The target is cytochrome b-c1 complex subunit 7 from Dikarya.

Target sequence: MSAPHFASFIIKRPWLYRVFEPISKWYTNAAGYRKLGLKADDLIPEESDIVLQALKRLPPKEAYDRIFRIRRAVQCSVSHQLLPREEQTKPEEDVEYLGPIIREIEAEAKERADLESLSIKKRH

Starting nanobody, numbered sequentially along the chain: QVQLQESGGGLVQAGGSLRLSCAASRSDFSILLSNWYRQPPGMQRELVATIVGATNTEYADSVKGRFTISRDRARNTVYLQMNSLKPEDTGVYYCNALLVNRPTFELHDYWGQGTQVTVSS

Backbone model:
Amino acid sequence: MSAPHFASFIIKRPWLYRVFEPISKWYTNAAGYRKLGLKADDLIPEESDIVLQALKRLPPKEAYDRIFRIRRAVQCSVSHQLLPREEQTKPEEDVEYLGPIIREIEAEAKERADLESLSIKKRH
Amino acid sequence: QVQLQESGGGLVQAGGSLRLSCAASRSDFSILLSNWYRQPPGMQRELVATIVGATNTEYADSVKGRFTISRDRARNTVYLQMNSLKPEDTGVYYCNALLVNRPTFELHDYWGQGTQVTVSS
């Protein structure tokens, strides 16, 4: 299963967009994010408190590198260009670096909720 | 279909302030990063400010210290607070954002239609 496993894609310059309208409207999901130098975990939205907590737990170098990758992807997106092939994310580099931390925090939240449900009563 | 809606532009005297807003029309799309660009009269569009995620920001030297980009996660909205405005800040301001469709991890960039900012001397 090749297509659904890969999210994203990228777009070229605006004037090329007029020539390739169907392609630009349909950003392929075949690991297109890797062509912008991103990792899959870079795409996790920073919208929940759990994700924000997870980001704070990243080692400093990983946190810096993540921001660098996203900013570089911005440059590619704005200019509608891909990274040179040698700079694109390789499959072996696309490691799950944030998901495990998120799952740790979710597990901690569940354990806390379970303990609070066992607290006596006060629940009145 | 997702759209970006810009607001907050207008006419203001030098030294004044404006706040631009850029909102995504759909809540199932998340903003990964957002940019504000401006196009001064007769000139090319230039990057003004970038925000990555919730708090990581970067600014063009010409606006650093005067402009602040920020994000309201609850409203899926990005703001550009523009203080101490100068006549050279005049131009059409465009919002641009990379959005993530959370279920599919699809990325797509969208542009707003632009909002005019005019700073009179």
């Amino acid at each position: 299963m090749s297509a659904p496993h890969f999210a994203s894609f990228i777009i070229k310059r605006p004037w090329l967009y007029r020539v390739f309208e169907p392609i630009s409207k349909w950003y392929t999901n075949a690991a297109g994010y890797r062509k912008l130098g991103l990792k899959a975990d870079d795409l996790i939205p920073e919208e929940s408190d759990i994700v924000l907590q997870a980001l704070k737990r990243l080692p400093p170098k990983e946190a810096y590198d993540r921001i660098f990758r996203i900013r570089r992807a911005v440059q590619c997106s704005v200019s509608h260009q891909l990274l040179p092939r040698e700079e694109q994310t390789k499959p072996e580099e696309d490691v799950e670096y944030l998901g495990p931390i998120i799952r740790e925090i979710e597990a901690e939240a569940k354990e806390r909720a379970d303990l609070e449900s066992l607290s006596i009563k006060k629940r009145h | 279909q997702v759209q970006l809606q810009e607001s907050g532009g207008g006419l203001v005297q030098a030294g004044g302030s404006l706040r631009l807003s850029c909102a995504a029309s759909r809540s199932d799309f998340s903003i990964l990063l957002s940019n504000w660009y401006r196009q001064p009269p007769g000139m090319q569009r230039e990057l003004v400010a970038t925000i990555v995620g919730a708090t990581n920001t970067e600014y063009a030297d010409s606006v650093k210290g005067r402009f602040t980009i920020s994000r309201d996660r609850a409203r899926n909205t990005v703001y550009l607070q523009m203080n101490s405005l100068k006549p050279e800040d005049t131009g059409v301001y465009y919002c641009n954002a990379l959005l993530v469709n959370r279920p599919t991890f699809e990325l797509h960039d969208y542009w707003g239609q632009g909002t005019q900012v005019t700073v009179s001397s």

All structures here are computer models, and every effect on binding is predicted from them rather than measured.

The first round introduces p.Asp109Asn in the nanobody's CDR3, where the aspartate only grazes target Tyr27, Ser77 and His80. The mutation is expected to help, and this variant becomes the reference. The pose shifts, and Asn109 rests against target Ser77 and hydrogen-bonds to it. A neutral amide may suit this spot because it offers a hydrogen bond without the cost of shielding a charge from water.

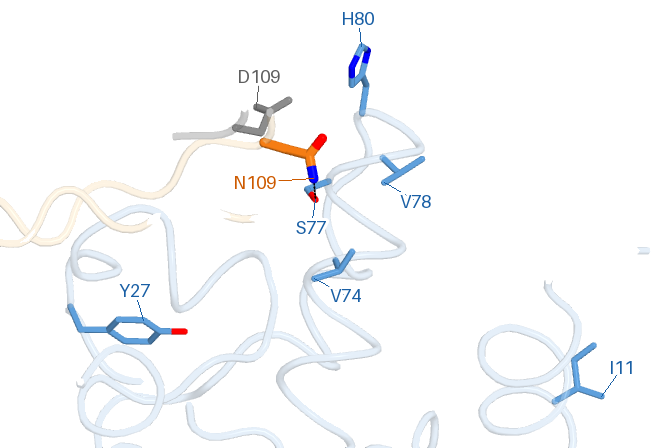
The p.Asp109Asn site near target Tyr27, Ser77 and His80, with the old side chain gray, the new one orange and target residues blue. Throughout, dashed lines are the polar contacts of just the one model drawn; only those that persist from model to model count as bonds in the text.

Next, p.Glu58Asp shortens a CDR2 side chain that lies against target Arg71 and forms a salt bridge with it. Predicted binding is about the same, and the reference keeps glutamate. Asp58 hardly reaches the arginine, while CDR3 gains contacts with target Tyr27, Thr28 and Asn29. Either those gains compensate or the salt bridge is worth little.

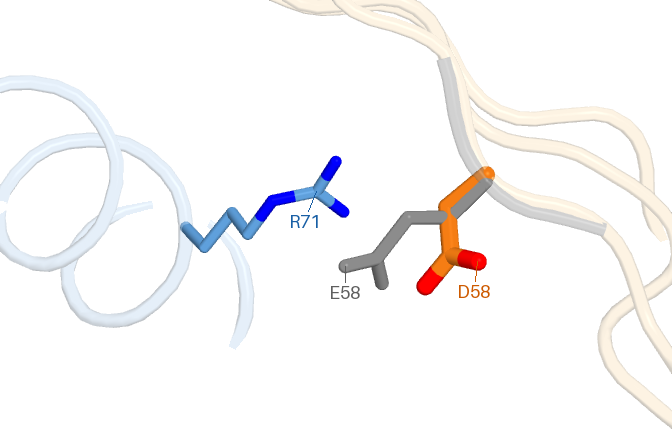
The p.Glu58Asp site and target Arg71, with the old binder laid onto the new pose.

Also in CDR2, p.Val52Tyr replaces a valine nestled against Ile67, Ile70 and Arg71 of a target helix. This is expected to hurt, so valine stays. The tyrosine touches target Ile70, Arg71 and Val74 and hydrogen-bonds to Arg71, but the pose shifts and binder Leu33 and Asn56 lose contacts with the helix. The ring probably takes up room that its neighbours need.

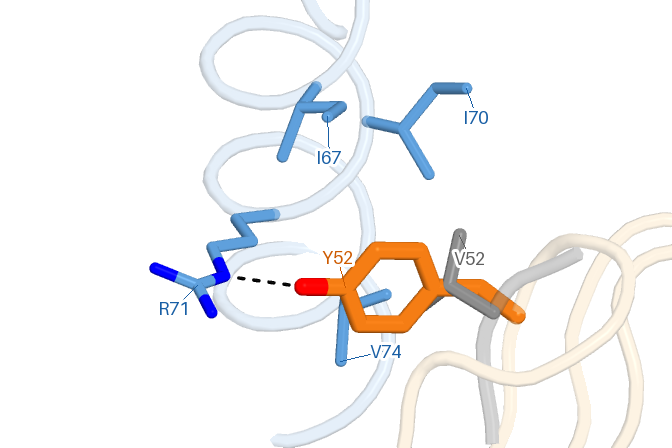
The p.Val52Tyr site beside target Ile67, Ile70, Arg71 and Val74.

The following round combines p.Ser30Phe in CDR1 with p.Arg102Lys and p.His108Tyr in CDR3. Ser30 and Arg102 both touch target Pro45 and engage Glu47, by a hydrogen bond and a salt bridge respectively, while His108 has no steady partner. Together the mutations are expected to help, and all three enter the reference. Phe30 spreads across target Pro45, Glu46 and Glu47, Lys102 preserves the arginine's contacts, and Tyr108 makes no consistent contact. The broader coverage of the target loop is a plausible cause, though this round cannot apportion credit.

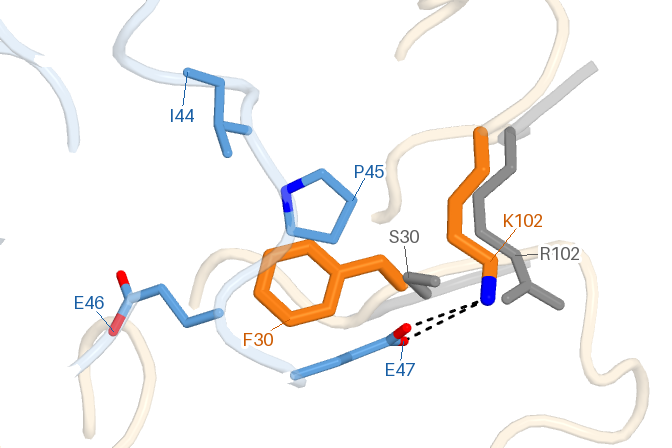
The p.Ser30Phe and p.Arg102Lys sites along target Ile44 to Glu47.

A single reversal, p.Phe30Ser, then removes the ring from target Pro45, Glu46 and Glu47. The reversal is expected to hurt, and phenylalanine is retained. Serine still touches Pro45 and recovers its hydrogen bond to Glu47. In this background, covering the loop appears to be worth more than that bond.

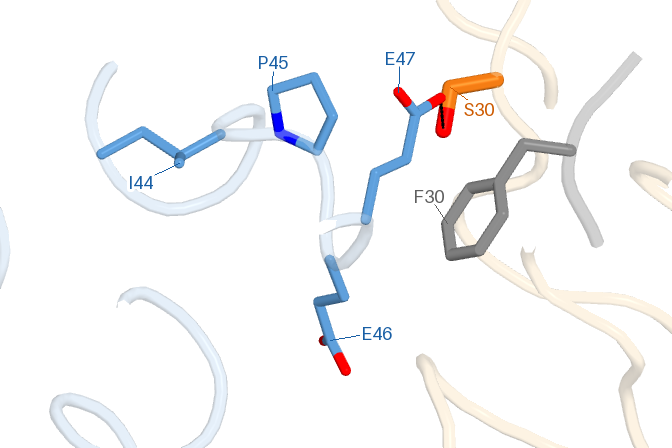
The p.Phe30Ser site along target Ile44 to Glu47.

With p.Glu58Arg, the CDR2 partner in the salt bridge to target Arg71 changes sign. No appreciable effect is expected, and the reference stands. Arg58 lies against Arg71 despite their like charges. Since both shortening and charge reversal are tolerated, this ion pair probably contributes little, as is common where water can screen the charges.

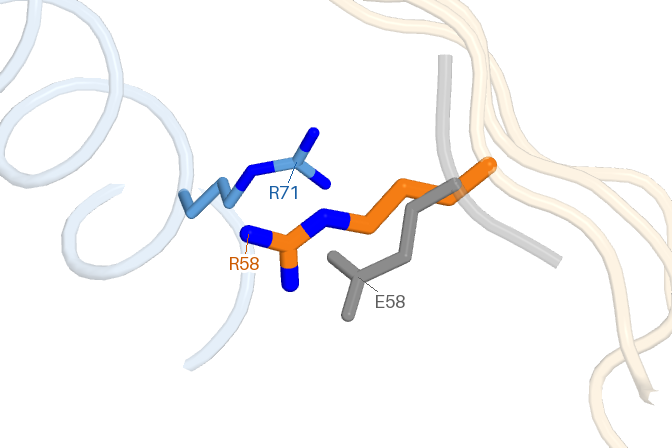
The p.Glu58Arg site next to target Arg71.

In CDR3, p.Asn101Arg alters a residue with no steady target contact. It is expected to hurt badly and is dropped. The arginine finds no partner either, but the pose shifts and binder Trp111 loses contact with target Val78. Direct contacts do not explain so large a penalty; the asparagine may help shape the loop.

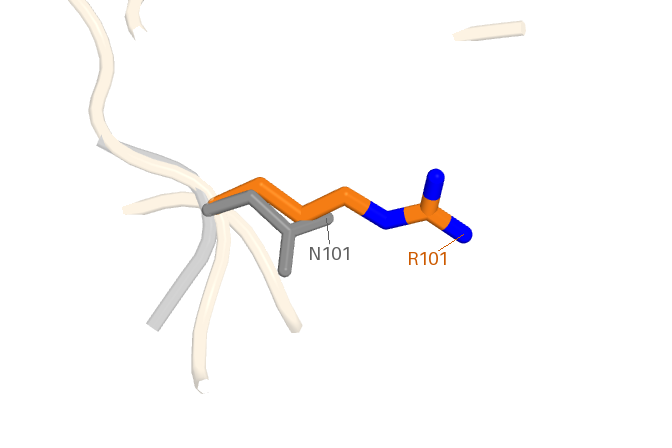
The p.Asn101Arg site, with no target residue close enough to be drawn.

Another round joins p.Leu33Phe in CDR1 with p.Val100Ala and p.Phe105Tyr in CDR3. Leu33 sits against target Ile70, Arg71 and Val74, while Val100 and Phe105 both touch target Leu43. The set is expected to hurt severely, and none of it is kept. In a shifted pose, Phe33 retains only Val74, Ala100 loses its contact, and Tyr105 touches target Ala30, Tyr33, Ala40 and Leu43. Binder Phe30, Val52 and Leu98 also lose contacts. Crowding at the helix or thinner packing on Leu43 could be responsible, but no mutation is isolated.

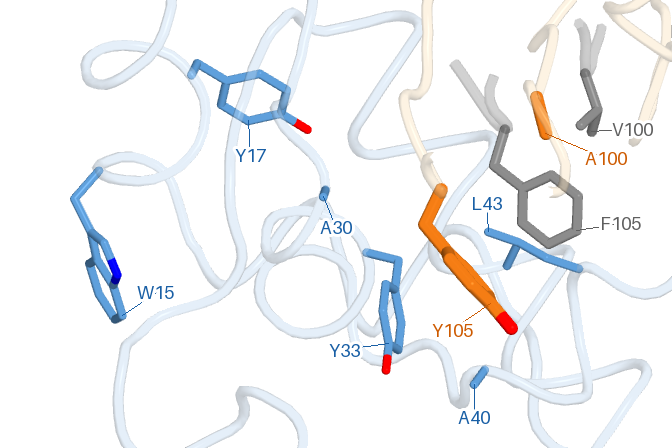
The p.Phe105Tyr and p.Val100Ala sites near target Ala30, Tyr33, Ala40 and Leu43.

The CDR3 leucine that touches target Tyr33 and Leu43 is enlarged by p.Leu107Tyr. This is expected to hurt greatly, so leucine remains. The variant yields no reliable model of the complex, and its contacts cannot be read. A long, rigid ring with a polar tip may fit this hydrophobic site poorly.

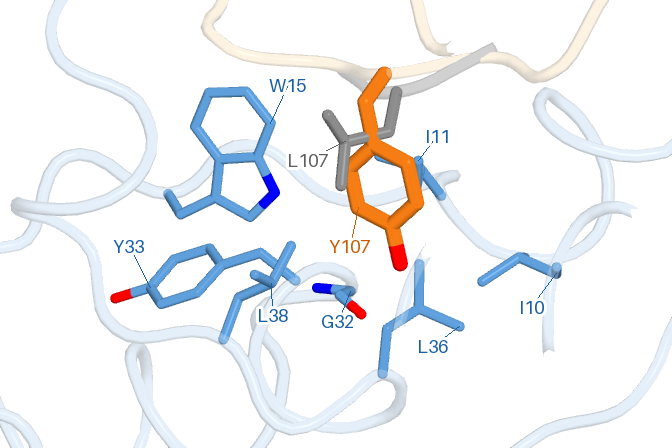
The p.Leu107Tyr variant laid onto the earlier pose, near target Tyr33, Leu36 and Leu38.

At the same position, p.Leu107Ile swaps the leucine against target Tyr33 and Leu43 for its isomer. It too is expected to hurt, though less, and is set aside. Isoleucine keeps both contacts and adds target Leu36, while binder Phe30 trades target Glu46 and Glu47 for Leu43. The contacts alone do not account for the penalty. Together with the tyrosine result, it suggests that shape matters here as well as hydrophobicity.

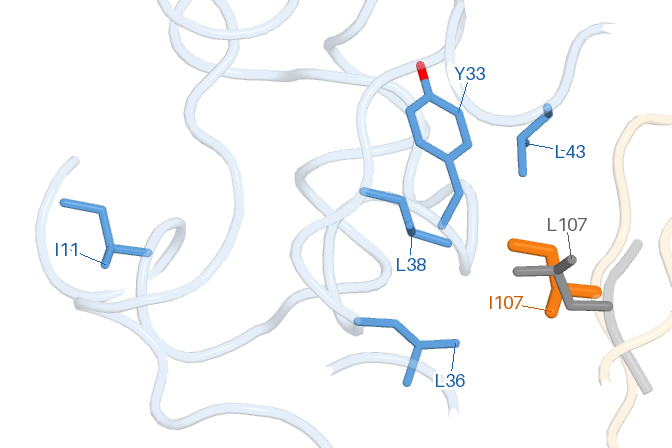
The p.Leu107Ile site among target Tyr33, Leu36, Leu38 and Leu43.

Back in CDR1, p.Leu33Ala trims the side chain lying on target Ile70, Arg71 and Val74. The smaller residue is expected to help, and the variant becomes the reference. Ala33 touches only Val74, binder Phe30 moves from target Glu46 and Glu47 toward Leu43, and framework Arg73 no longer rests on Glu47. An improvement with less contact suggests that leucine was crowding the helix, although the contacts do not establish this.

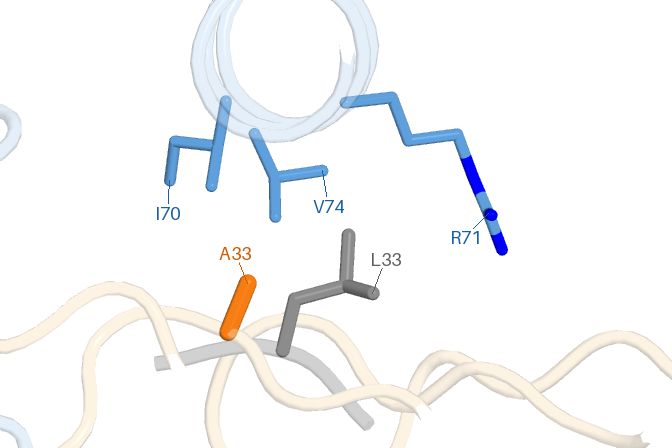
The p.Leu33Ala site facing target Ile70, Arg71 and Val74.

Three CDR3 mutations come together next: p.Glu106Tyr, p.Leu107Ser and p.Tyr110Asp. In the reference, Glu106 touches target Asn29, Leu107 touches target Tyr33 and forms a backbone hydrogen bond with Thr28, and Tyr110 lies against target Lys25. The combination is expected to hurt and is not carried forward. None of the new residues holds a steady contact, even though aspartate might seem a natural partner for lysine. CDR3 probably loses part of its alignment with the target strand, but the individual effects cannot be separated.

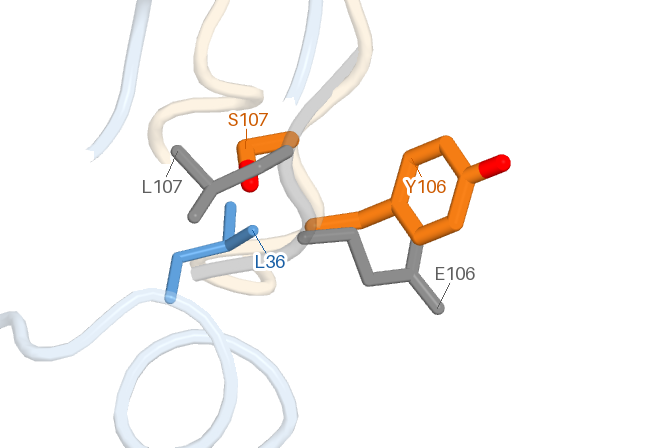
The p.Leu107Ser and p.Glu106Tyr sites, with target Leu36 drawn.

In CDR1, p.Phe30Ala removes the ring that now contacts target Leu43 and Pro45. The expected effect is neutral, leaving the reference as it is. Alanine keeps Pro45, binder Leu32 picks up target Leu43, and binder Glu106 gains a hydrogen bond to target Tyr27, while Ala33 loses its contact with target Val74. Neighbouring residues may be making up for the missing ring.

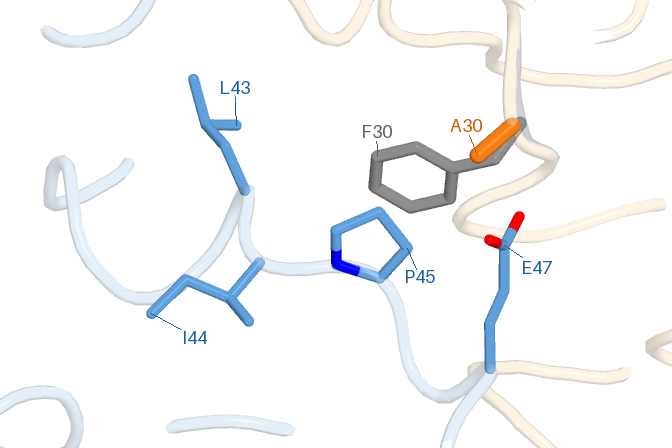
The p.Phe30Ala site near target Leu43, Ile44, Pro45 and Glu47.

A further round pairs p.Asn56Trp in CDR2 with p.Asn109Phe and p.Tyr110Phe in CDR3. Asn56 touches target Ile67 and hydrogen-bonds to Arg71. Asn109 bonds to target Ser77 and, backbone to backbone, to Trp26, while Tyr110 touches target Lys25. The set is expected neither to help nor to hurt, and is not adopted. Trp56 covers Ile67 and Arg71, Phe109 keeps the backbone bond while touching Trp26, Ser77 and Val78, and Phe110 stays on Lys25. The added packing may be offset by the loss of two side-chain hydrogen bonds and of helix contacts from binder Ala33, Val52 and Glu58.

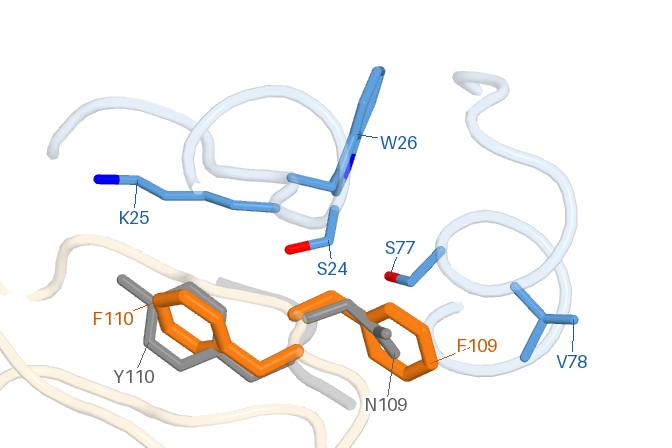
The p.Asn109Phe and p.Tyr110Phe sites near target Lys25, Trp26, Ser77 and Val78.

The mutation p.Phe30Ser returns, now with Ala33 present and the ring starting on target Leu43 and Pro45. This time little change is expected, and the reference is unaltered. Serine again touches Pro45 and bonds to Glu47, while binder Leu107 gains contact with target Leu43. The ring's value evidently depends on context: it seems to matter when spanning Pro45 to Glu47, but is replaceable in the Ala33 background.

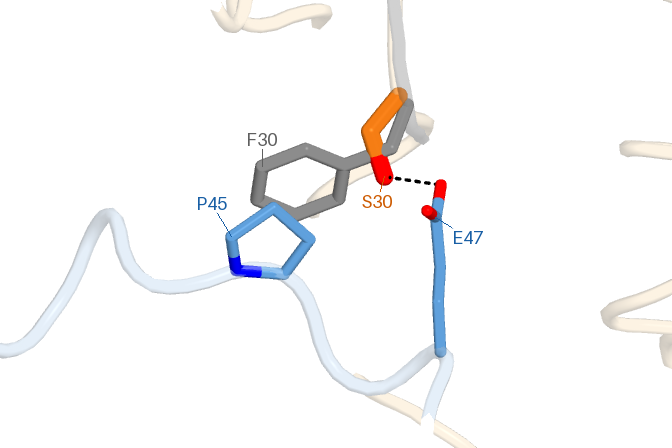
The p.Phe30Ser site beside target Pro45 and Glu47.

Nearby in CDR1, p.Leu32Asn makes a polar residue of the leucine that touches target Ile70. The exchange is expected to hurt, so leucine is kept. Asn32 hydrogen-bonds to the backbone of target Asp42, and binder Phe30 moves from target Leu43 back to Glu46 and Glu47. The new bond probably does not repay the lost hydrophobic contact and the cost of stripping water from an amide.

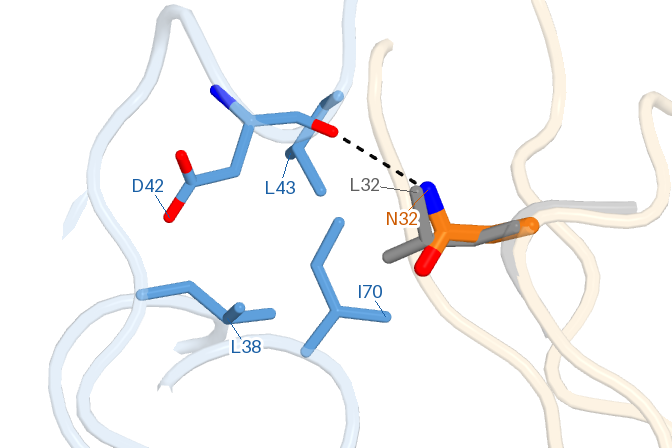
The p.Leu32Asn site among target Leu38, Asp42, Leu43 and Ile70.

In CDR3, p.Leu98Gly removes a side chain that rests on target Ala73 and Val74. Its removal is expected to hurt, and the reference holds. Glycine scarcely reaches Val74, and binder Leu107 loses target Tyr33, despite contacts gained by binder Arg73 and Asn109. A gap against the helix and a more flexible loop are both plausible causes.

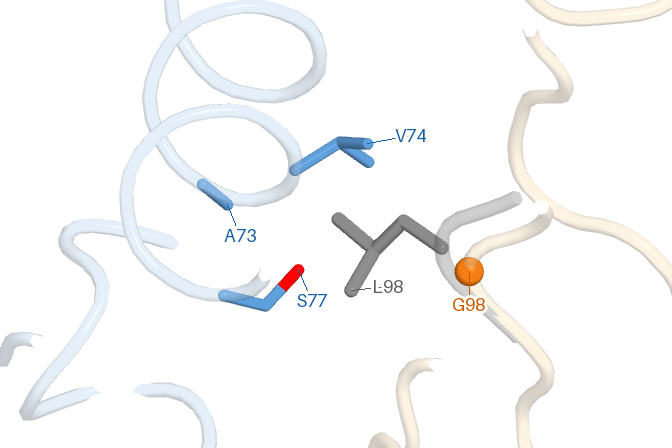
The p.Leu98Gly site facing target Ala73, Val74 and Ser77.

The best design overall carries p.Ser30Phe, p.Leu33Ala, p.Arg102Lys, p.His108Tyr and p.Asp109Asn. It is expected to bind far better than the starting nanobody, and its interface is modelled with confidence.

Final sequence: QVQLQESGGGLVQAGGSLRLSCAASRSDFFILASNWYRQPPGMQRELVATIVGATNTEYADSVKGRFTISRDRARNTVYLQMNSLKPEDTGVYYCNALLVNKPTFELYNYWGQGTQVTVSS

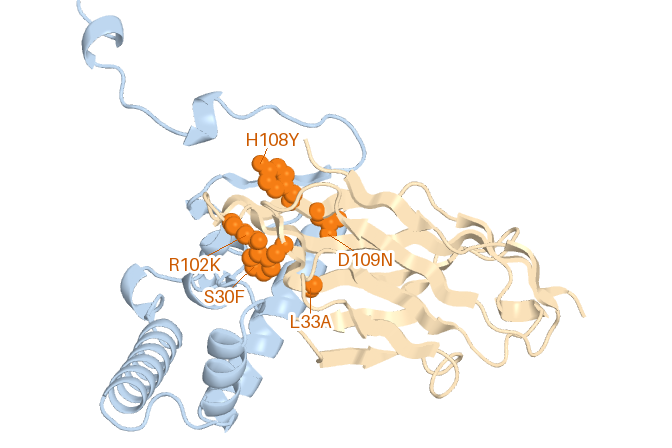
The final complex, with the target pale blue, the binder pale orange and the side chains that differ from the start as orange spheres.

For this target, the predictions favor closely fitted nonpolar side chains along the helix from Ile67 to Val74: leucine at binder positions 32 and 98, valine at 52 and a small alanine at 33. They also favor a CDR3 that follows the target strand, with backbone bonds from binder positions 107 and 109 to Thr28 and Trp26. Position 107 does best with leucine against target Tyr33, and 109 prefers neutral asparagine to aspartate beside target Ser77. Binder Val100 and Phe105 cover target Leu43, and Lys102 pairs with target Glu47, although their separate contributions remain untested. There is latitude in the charge at binder position 58 and, once Ala33 is present, in the size at 30. The changes to avoid are tyrosine at 52 or 107, isoleucine at 107, asparagine at 32, glycine at 98 and arginine at 101, even though that last position makes no steady contact with the target.